Design review of a minibinder against a Chlamydomonadales cyclic phosphodiesterase

A glycine interrupts one helix of the target, a cyclic phosphodiesterase from Chlamydomonadales, leaving a bare stretch of backbone among several glutamines. A 63-residue minibinder addresses this site with two helices and the loop between them. Every structure and effect on binding described here comes from a prediction model, so each is a presumably reasonable guess and none is a measurement.

Target sequence: MAFKEQYAIFAVPKGQLQGQLQAEIVHLGMKCHAPTFAPHTTVLAAIERPREEVLAVAAEMCKHVKKYRINFTEVACGSIYYQCVYLLVDKTEGVLAAGAAARKAFGITTGPYMPHLSLLYSDIPQEERAKIVEHEKERLYDNPATRLLETGFDVDSLAVWYVPEEDKSLAGWCQLAEFPLAD

Starting binder: SALEEAQELRQAVIEFLMEQLENNNGQGILSEEDRKILEKYFDAIEELTAEAKKRKKKKKKKR

Each step changes the incumbent, meaning the best design so far, which at first is the starting binder.

The first step is R35Y, in the binder's second helix, where the arginine rests against target M30. With R35Y in place, predicted binding is about the same as for the incumbent. The tyrosine keeps target M30, reaches V26 and hydrogen bonds to T36, while binder E39 also settles against the methionine. The added contacts bring no evident benefit, and the change is not kept.

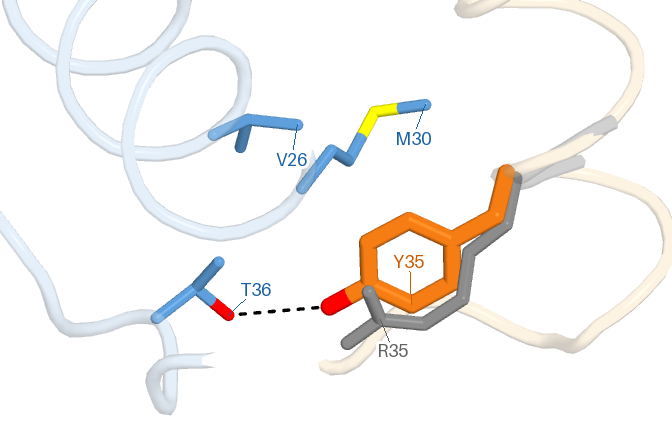
R35Y, with the old side chain in gray, the new one in orange and target V26, M30 and T36 in blue. In every panel, a dashed line is a polar contact in that particular model; the text goes by what most predictions agree on, which may be fewer bonds.

Next come E39I and K53P, both in the second helix. Binder E39 only grazes target M30, and K53 forms a salt bridge with target E138. With both included, the binder is expected to track the incumbent closely. The isoleucine sits against target M30 and the salt bridge disappears; binder T49 gains target N143, while binder M18 loses target Q18. The bridge may be dispensable, unless the gains mask its loss. Neither change is carried forward.

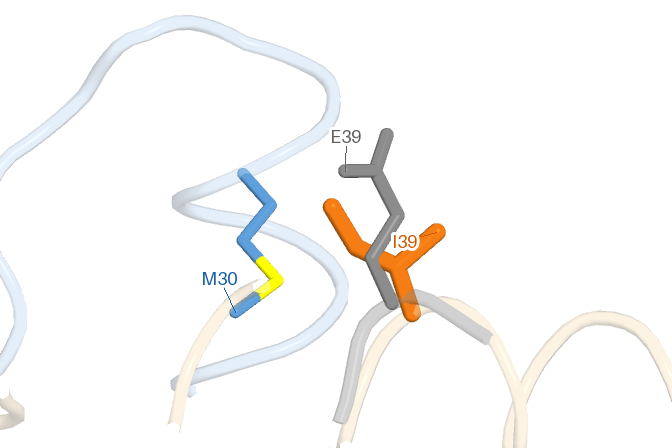
E39I beside target M30.

R10A removes a first-helix arginine that hydrogen bonds to the backbone of target A145 and R147. The change is computed to be neutral for binding. Alanine hardly reaches target A145, and packing against that residue passes from binder L3 to Q7. The arginine's bonds may do little more than repay the cost of ordering a long, well-hydrated side chain. The incumbent stays.

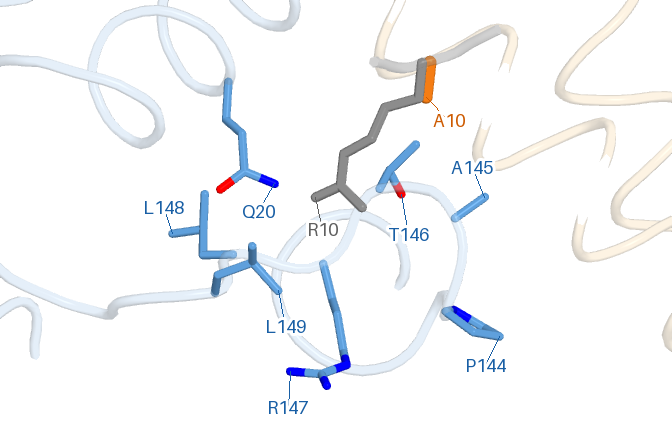
R10A with target Q20 and the stretch from P144 to L149.

Q11H and E39Q alter one position in each helix. Binder Q11 hydrogen bonds to target Q16, and E39 lies at the fringe of target M30. The pair does not move predicted binding. The histidine only brushes target Q16, while the new glutamine leans on target M30. Either both effects are small or they cancel, and the pair is set aside.

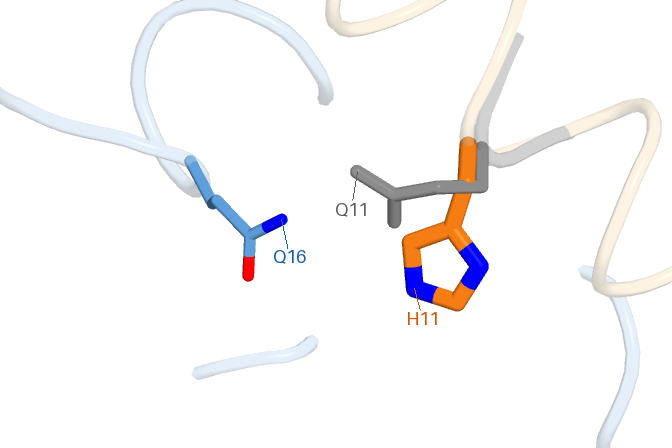
Q11H beside target Q16.

The following step combines Q27V and K53Y. Binder Q27, in the loop, hydrogen bonds to the backbone of target W173 and lies against C174, while binder K53 pairs with target E138. Carrying both, the binder forms a modelled interaction far weaker than the incumbent's. No reliable bound arrangement emerges, so there are no new contacts to read. A valine side chain cannot hydrogen bond and tyrosine cannot replace a positive charge, but their shares in the loss are unknown. Both are dropped.

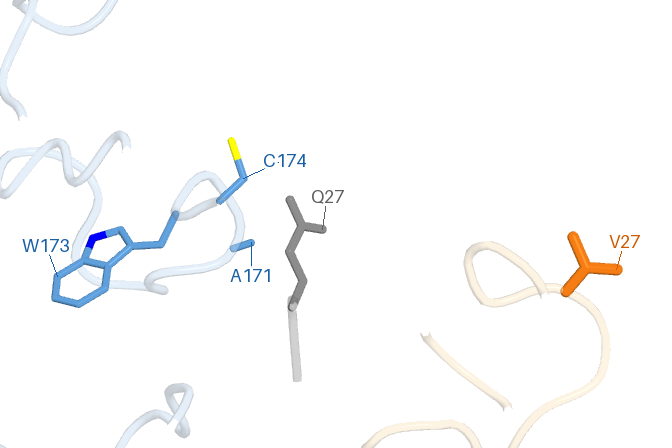
Q27V, laid onto the earlier design's pose, with target A171, W173 and C174.

L38R and I45V change two second-helix residues that make only glancing contact, L38 with target V26 and M30, and I45 with target T146. Against the target, this variant is predicted to perform far worse than the incumbent. Its placement is too uncertain for contacts to explain why. A charge beside a nonpolar patch could be costly, or either change could disturb the binder's own core. Neither is kept.

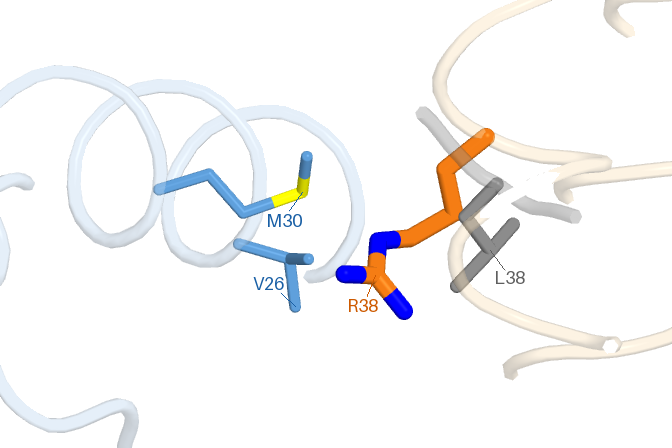
L38R with target V26 and M30.

R35M puts a flexible, uncharged side chain where the arginine meets target M30. With R35M in place, computed binding is about level with the incumbent's. The new methionine covers target V26 as well as M30, and binder E39 again joins in against the latter. Extra nonpolar contact from this position seems to buy little, and the arginine stays.

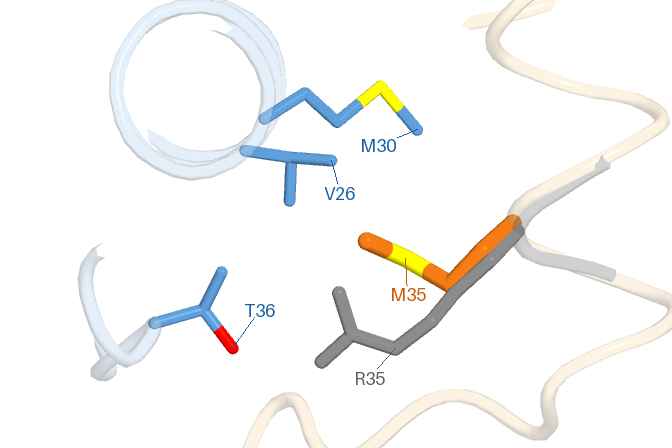
R35M with target V26, M30 and T36.

R10K and R35I replace both the arginine bonded to the backbone of target A145 and R147 and the one resting on target M30. As long as both are included, the binder is expected to underperform the incumbent. The lysine keeps the bond to target R147 and touches Q20 and T146, but lacks the bond to A145. The isoleucine stays on target M30, and binder M18 loses target Q18. Since alanine is tolerated at binder position 10, a lost bond alone is a poor explanation, and the cause remains open. The pair is rejected.

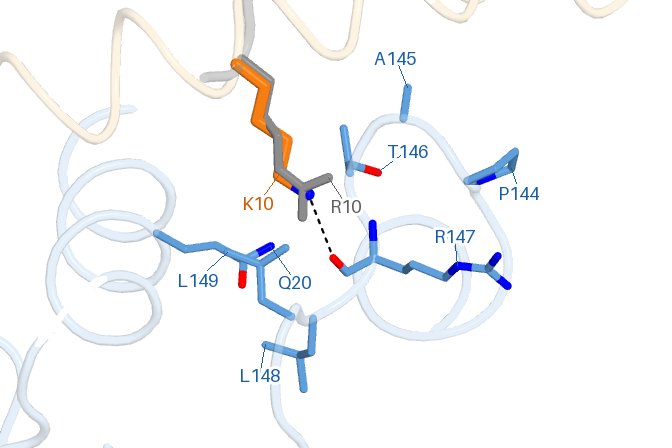
R10K with target Q20 and residues P144 to L149.

I14H changes the first-helix isoleucine that lies across target Q16, G19 and Q20. In the prediction, I14H is strongly unfavorable for binding. Histidine keeps target Q16 and G19 but loses Q20, and binder L21 comes away from target Q18. Binder R10 gains a bond to the backbone of target T146, and binder E39 meets target M30. The glycine probably leaves a hollow that a branched aliphatic group fills better than a flat, polar ring. The isoleucine stays.

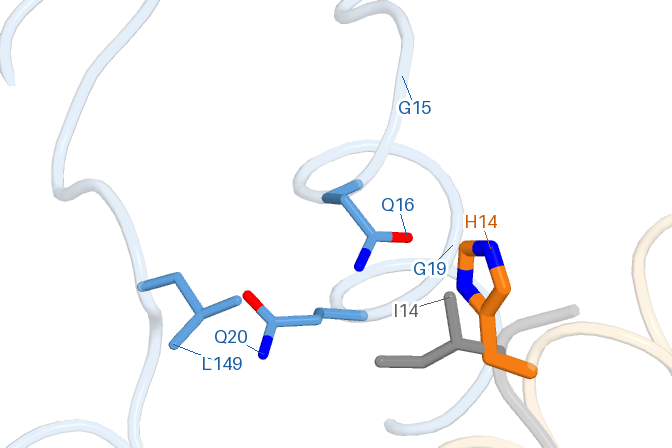
I14H with target G15, Q16, G19, Q20 and L149.

I14S and I45L change that same isoleucine over target G19 and the one that skims target T146. The pair is worth a look, because it greatly impairs predicted binding. Serine touches target G19 and hydrogen bonds to its backbone but gives up Q16 and Q20, while the leucine remains marginal near target A145 and T146. Binder R10, L21 and E39 shift as in the previous step, with R10 also meeting target Q20. The serine is not tested alone, but the resemblance to I14H points to lost nonpolar packing. Both changes are discarded.

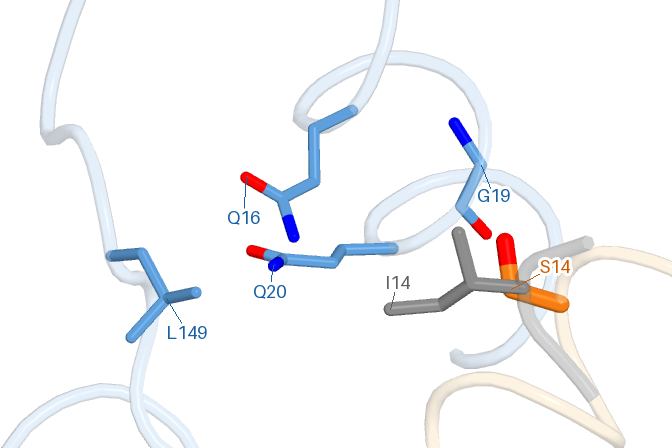
I14S with target Q16, G19, Q20 and L149.

R10N and M18L both fall in the first helix. The arginine bonds to the backbone of target A145 and R147, and the methionine covers target G15, Q18 and G19. Carrying the two changes, the binder forms an interaction predicted to be stronger than the incumbent's. Asparagine retains the bond to target A145 and rests on T146, and leucine has the same partners as the methionine. Shorter, less flexible side chains may make similar contacts at a lower cost in ordering, though neither change can be credited alone. This design becomes the incumbent.

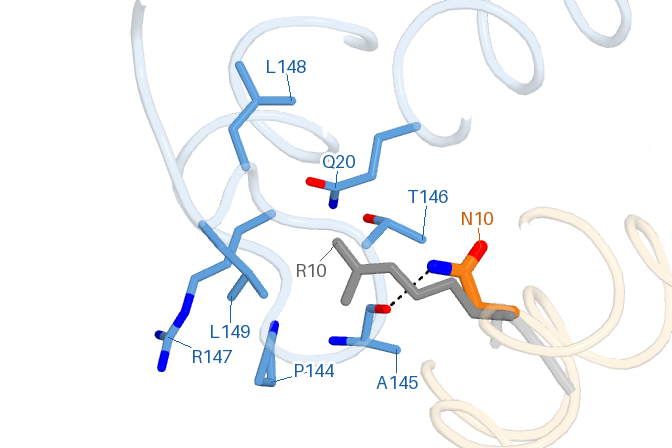
R10N with target Q20 and the segment from P144 to L149.

On that background, R35W places a large aromatic ring where the arginine touches target M30. The modelled variant performs on par with the incumbent. Tryptophan spreads over target V26, M30 and T36, and binder E39 picks up target M30. As with tyrosine, broader coverage earns nothing, perhaps because the position remains partly exposed to water. The change is not adopted.

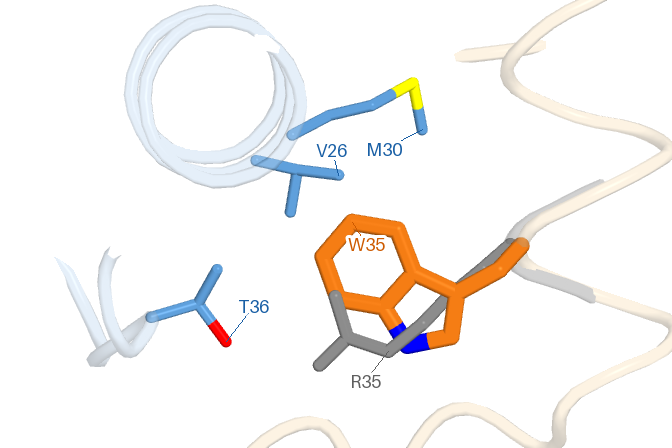
R35W with target V26, M30 and T36.

R35H comes with E46K, a charge reversal further along the second helix. Binder R35 lies on target M30, and E46 hydrogen bonds to target H27. With both in place, predicted binding is much the same as for the incumbent. The new histidine holds target M30, joined by binder E39, while the lysine finds no lasting partner. The glutamate's bond appears to matter little, and the incumbent is unchanged.

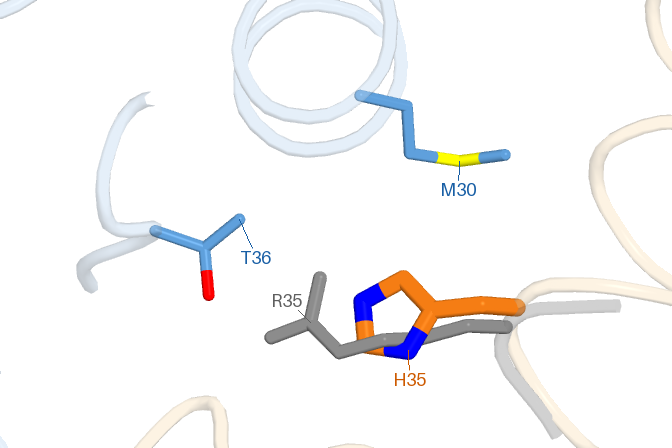
R35H with target M30 and T36.

G28P changes a glycine in the binder's loop that scarcely reaches target T36. As long as G28P is included, the binder is expected to outbind the incumbent. The proline ring nestles against target Q22, T36, F37 and A38. Binder R35 gains a hydrogen bond to target T36, and binder Q27 gains one to the backbone of target W173, a pairing also seen in the starting design. Proline plausibly fills unused space while stiffening the loop in a useful shape. It joins R10N and M18L in the new incumbent.

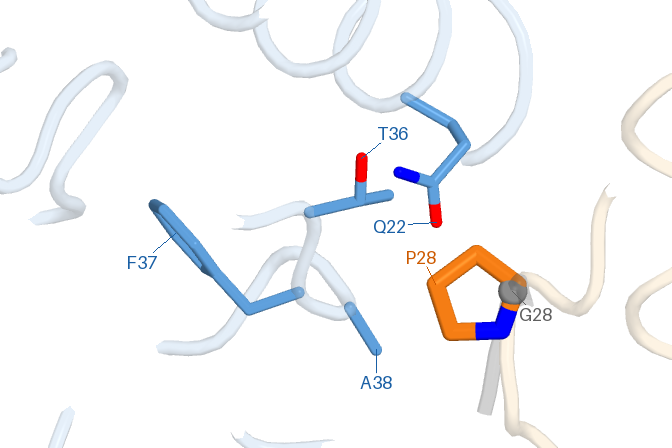
G28P with target Q22, T36, F37 and A38.

L38Y enlarges a second-helix leucine that now sits against target M30. The change is computed to be strongly unfavorable for binding. Tyrosine contacts target V26 and M30, and binder E39 gains target M30, but binder F42 loses target V26. The ring may crowd the phenylalanine out of place. Together with the earlier variant containing L38R, this suggests a position ill suited to larger, more polar groups. The leucine stays.

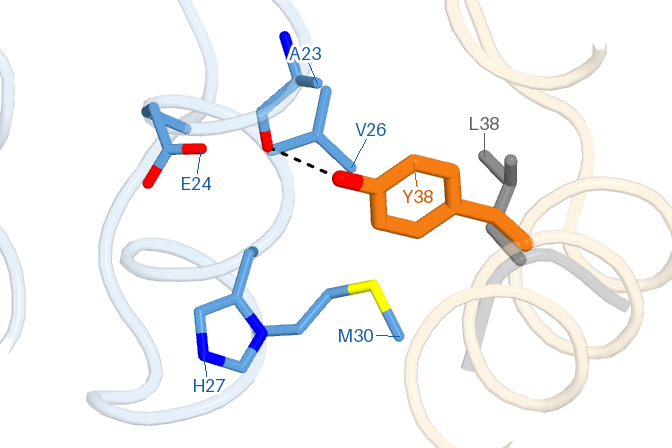
L38Y with target A23, E24, V26, H27 and M30.

Q27S and F42Y alter the loop and the second helix. Binder Q27 bonds to the backbone of target W173 and lies along W173 and C174, while binder F42 covers target A23, V26, H27 and M30. Together they leave predicted binding essentially where it is. Serine makes only faint contact with target W161, W173 and C174. Tyrosine keeps target V26, H27 and M30 and hydrogen bonds to the backbone of A23. That bond may offset the loop's loss, or both changes may be minor. Neither is retained.

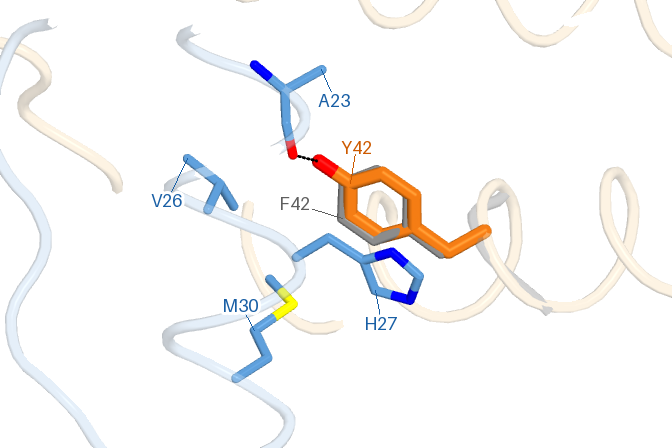
F42Y with target A23, V26, H27 and M30.

The best design overall carries R10N, M18L and G28P. It is predicted to bind far better than the starting binder, and its interface is modelled with confidence.

Final binder: SALEEAQELNQAVIEFLLEQLENNNGQPILSEEDRKILEKYFDAIEELTAEAKKRKKKKKKKR

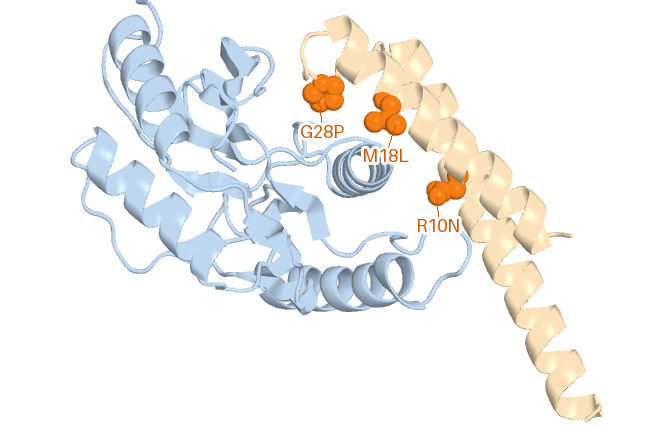
The final complex, with the target in pale blue, the binder in pale orange and the side chains that differ from the start as orange spheres.

The predictions favor a binder that lays an aliphatic ridge along the target from G15 to A23. Binder I14, over target G19, has the strongest support, since both variants with a polar residue there fare far worse. Binder L17, L18 and L21 extend the ridge, although L17 and L21 are untested. Beside it, binder Q7 and N10 offer amides to the backbone of target P144 and A145, with the evidence favoring N10 and L18 only as a pair.

In the binder's loop, the predictions favor proline at position 28, against target Q22 and T36 to A38. Binder N25 and Q27 bond to the backbone of target Q175 and W173, respectively, though serine can stand in for Q27 alongside F42Y. Facing target V26 and M30, the supported choices are leucine at binder position 38 and an aromatic ring at 42. Binder positions 35, 39 and 46 look tolerant, but no change tried there raises predicted binding. The things to avoid are polar side chains at 14, bulk and probably charge at 38, and the combinations of Q27V with K53Y and R10K with R35I.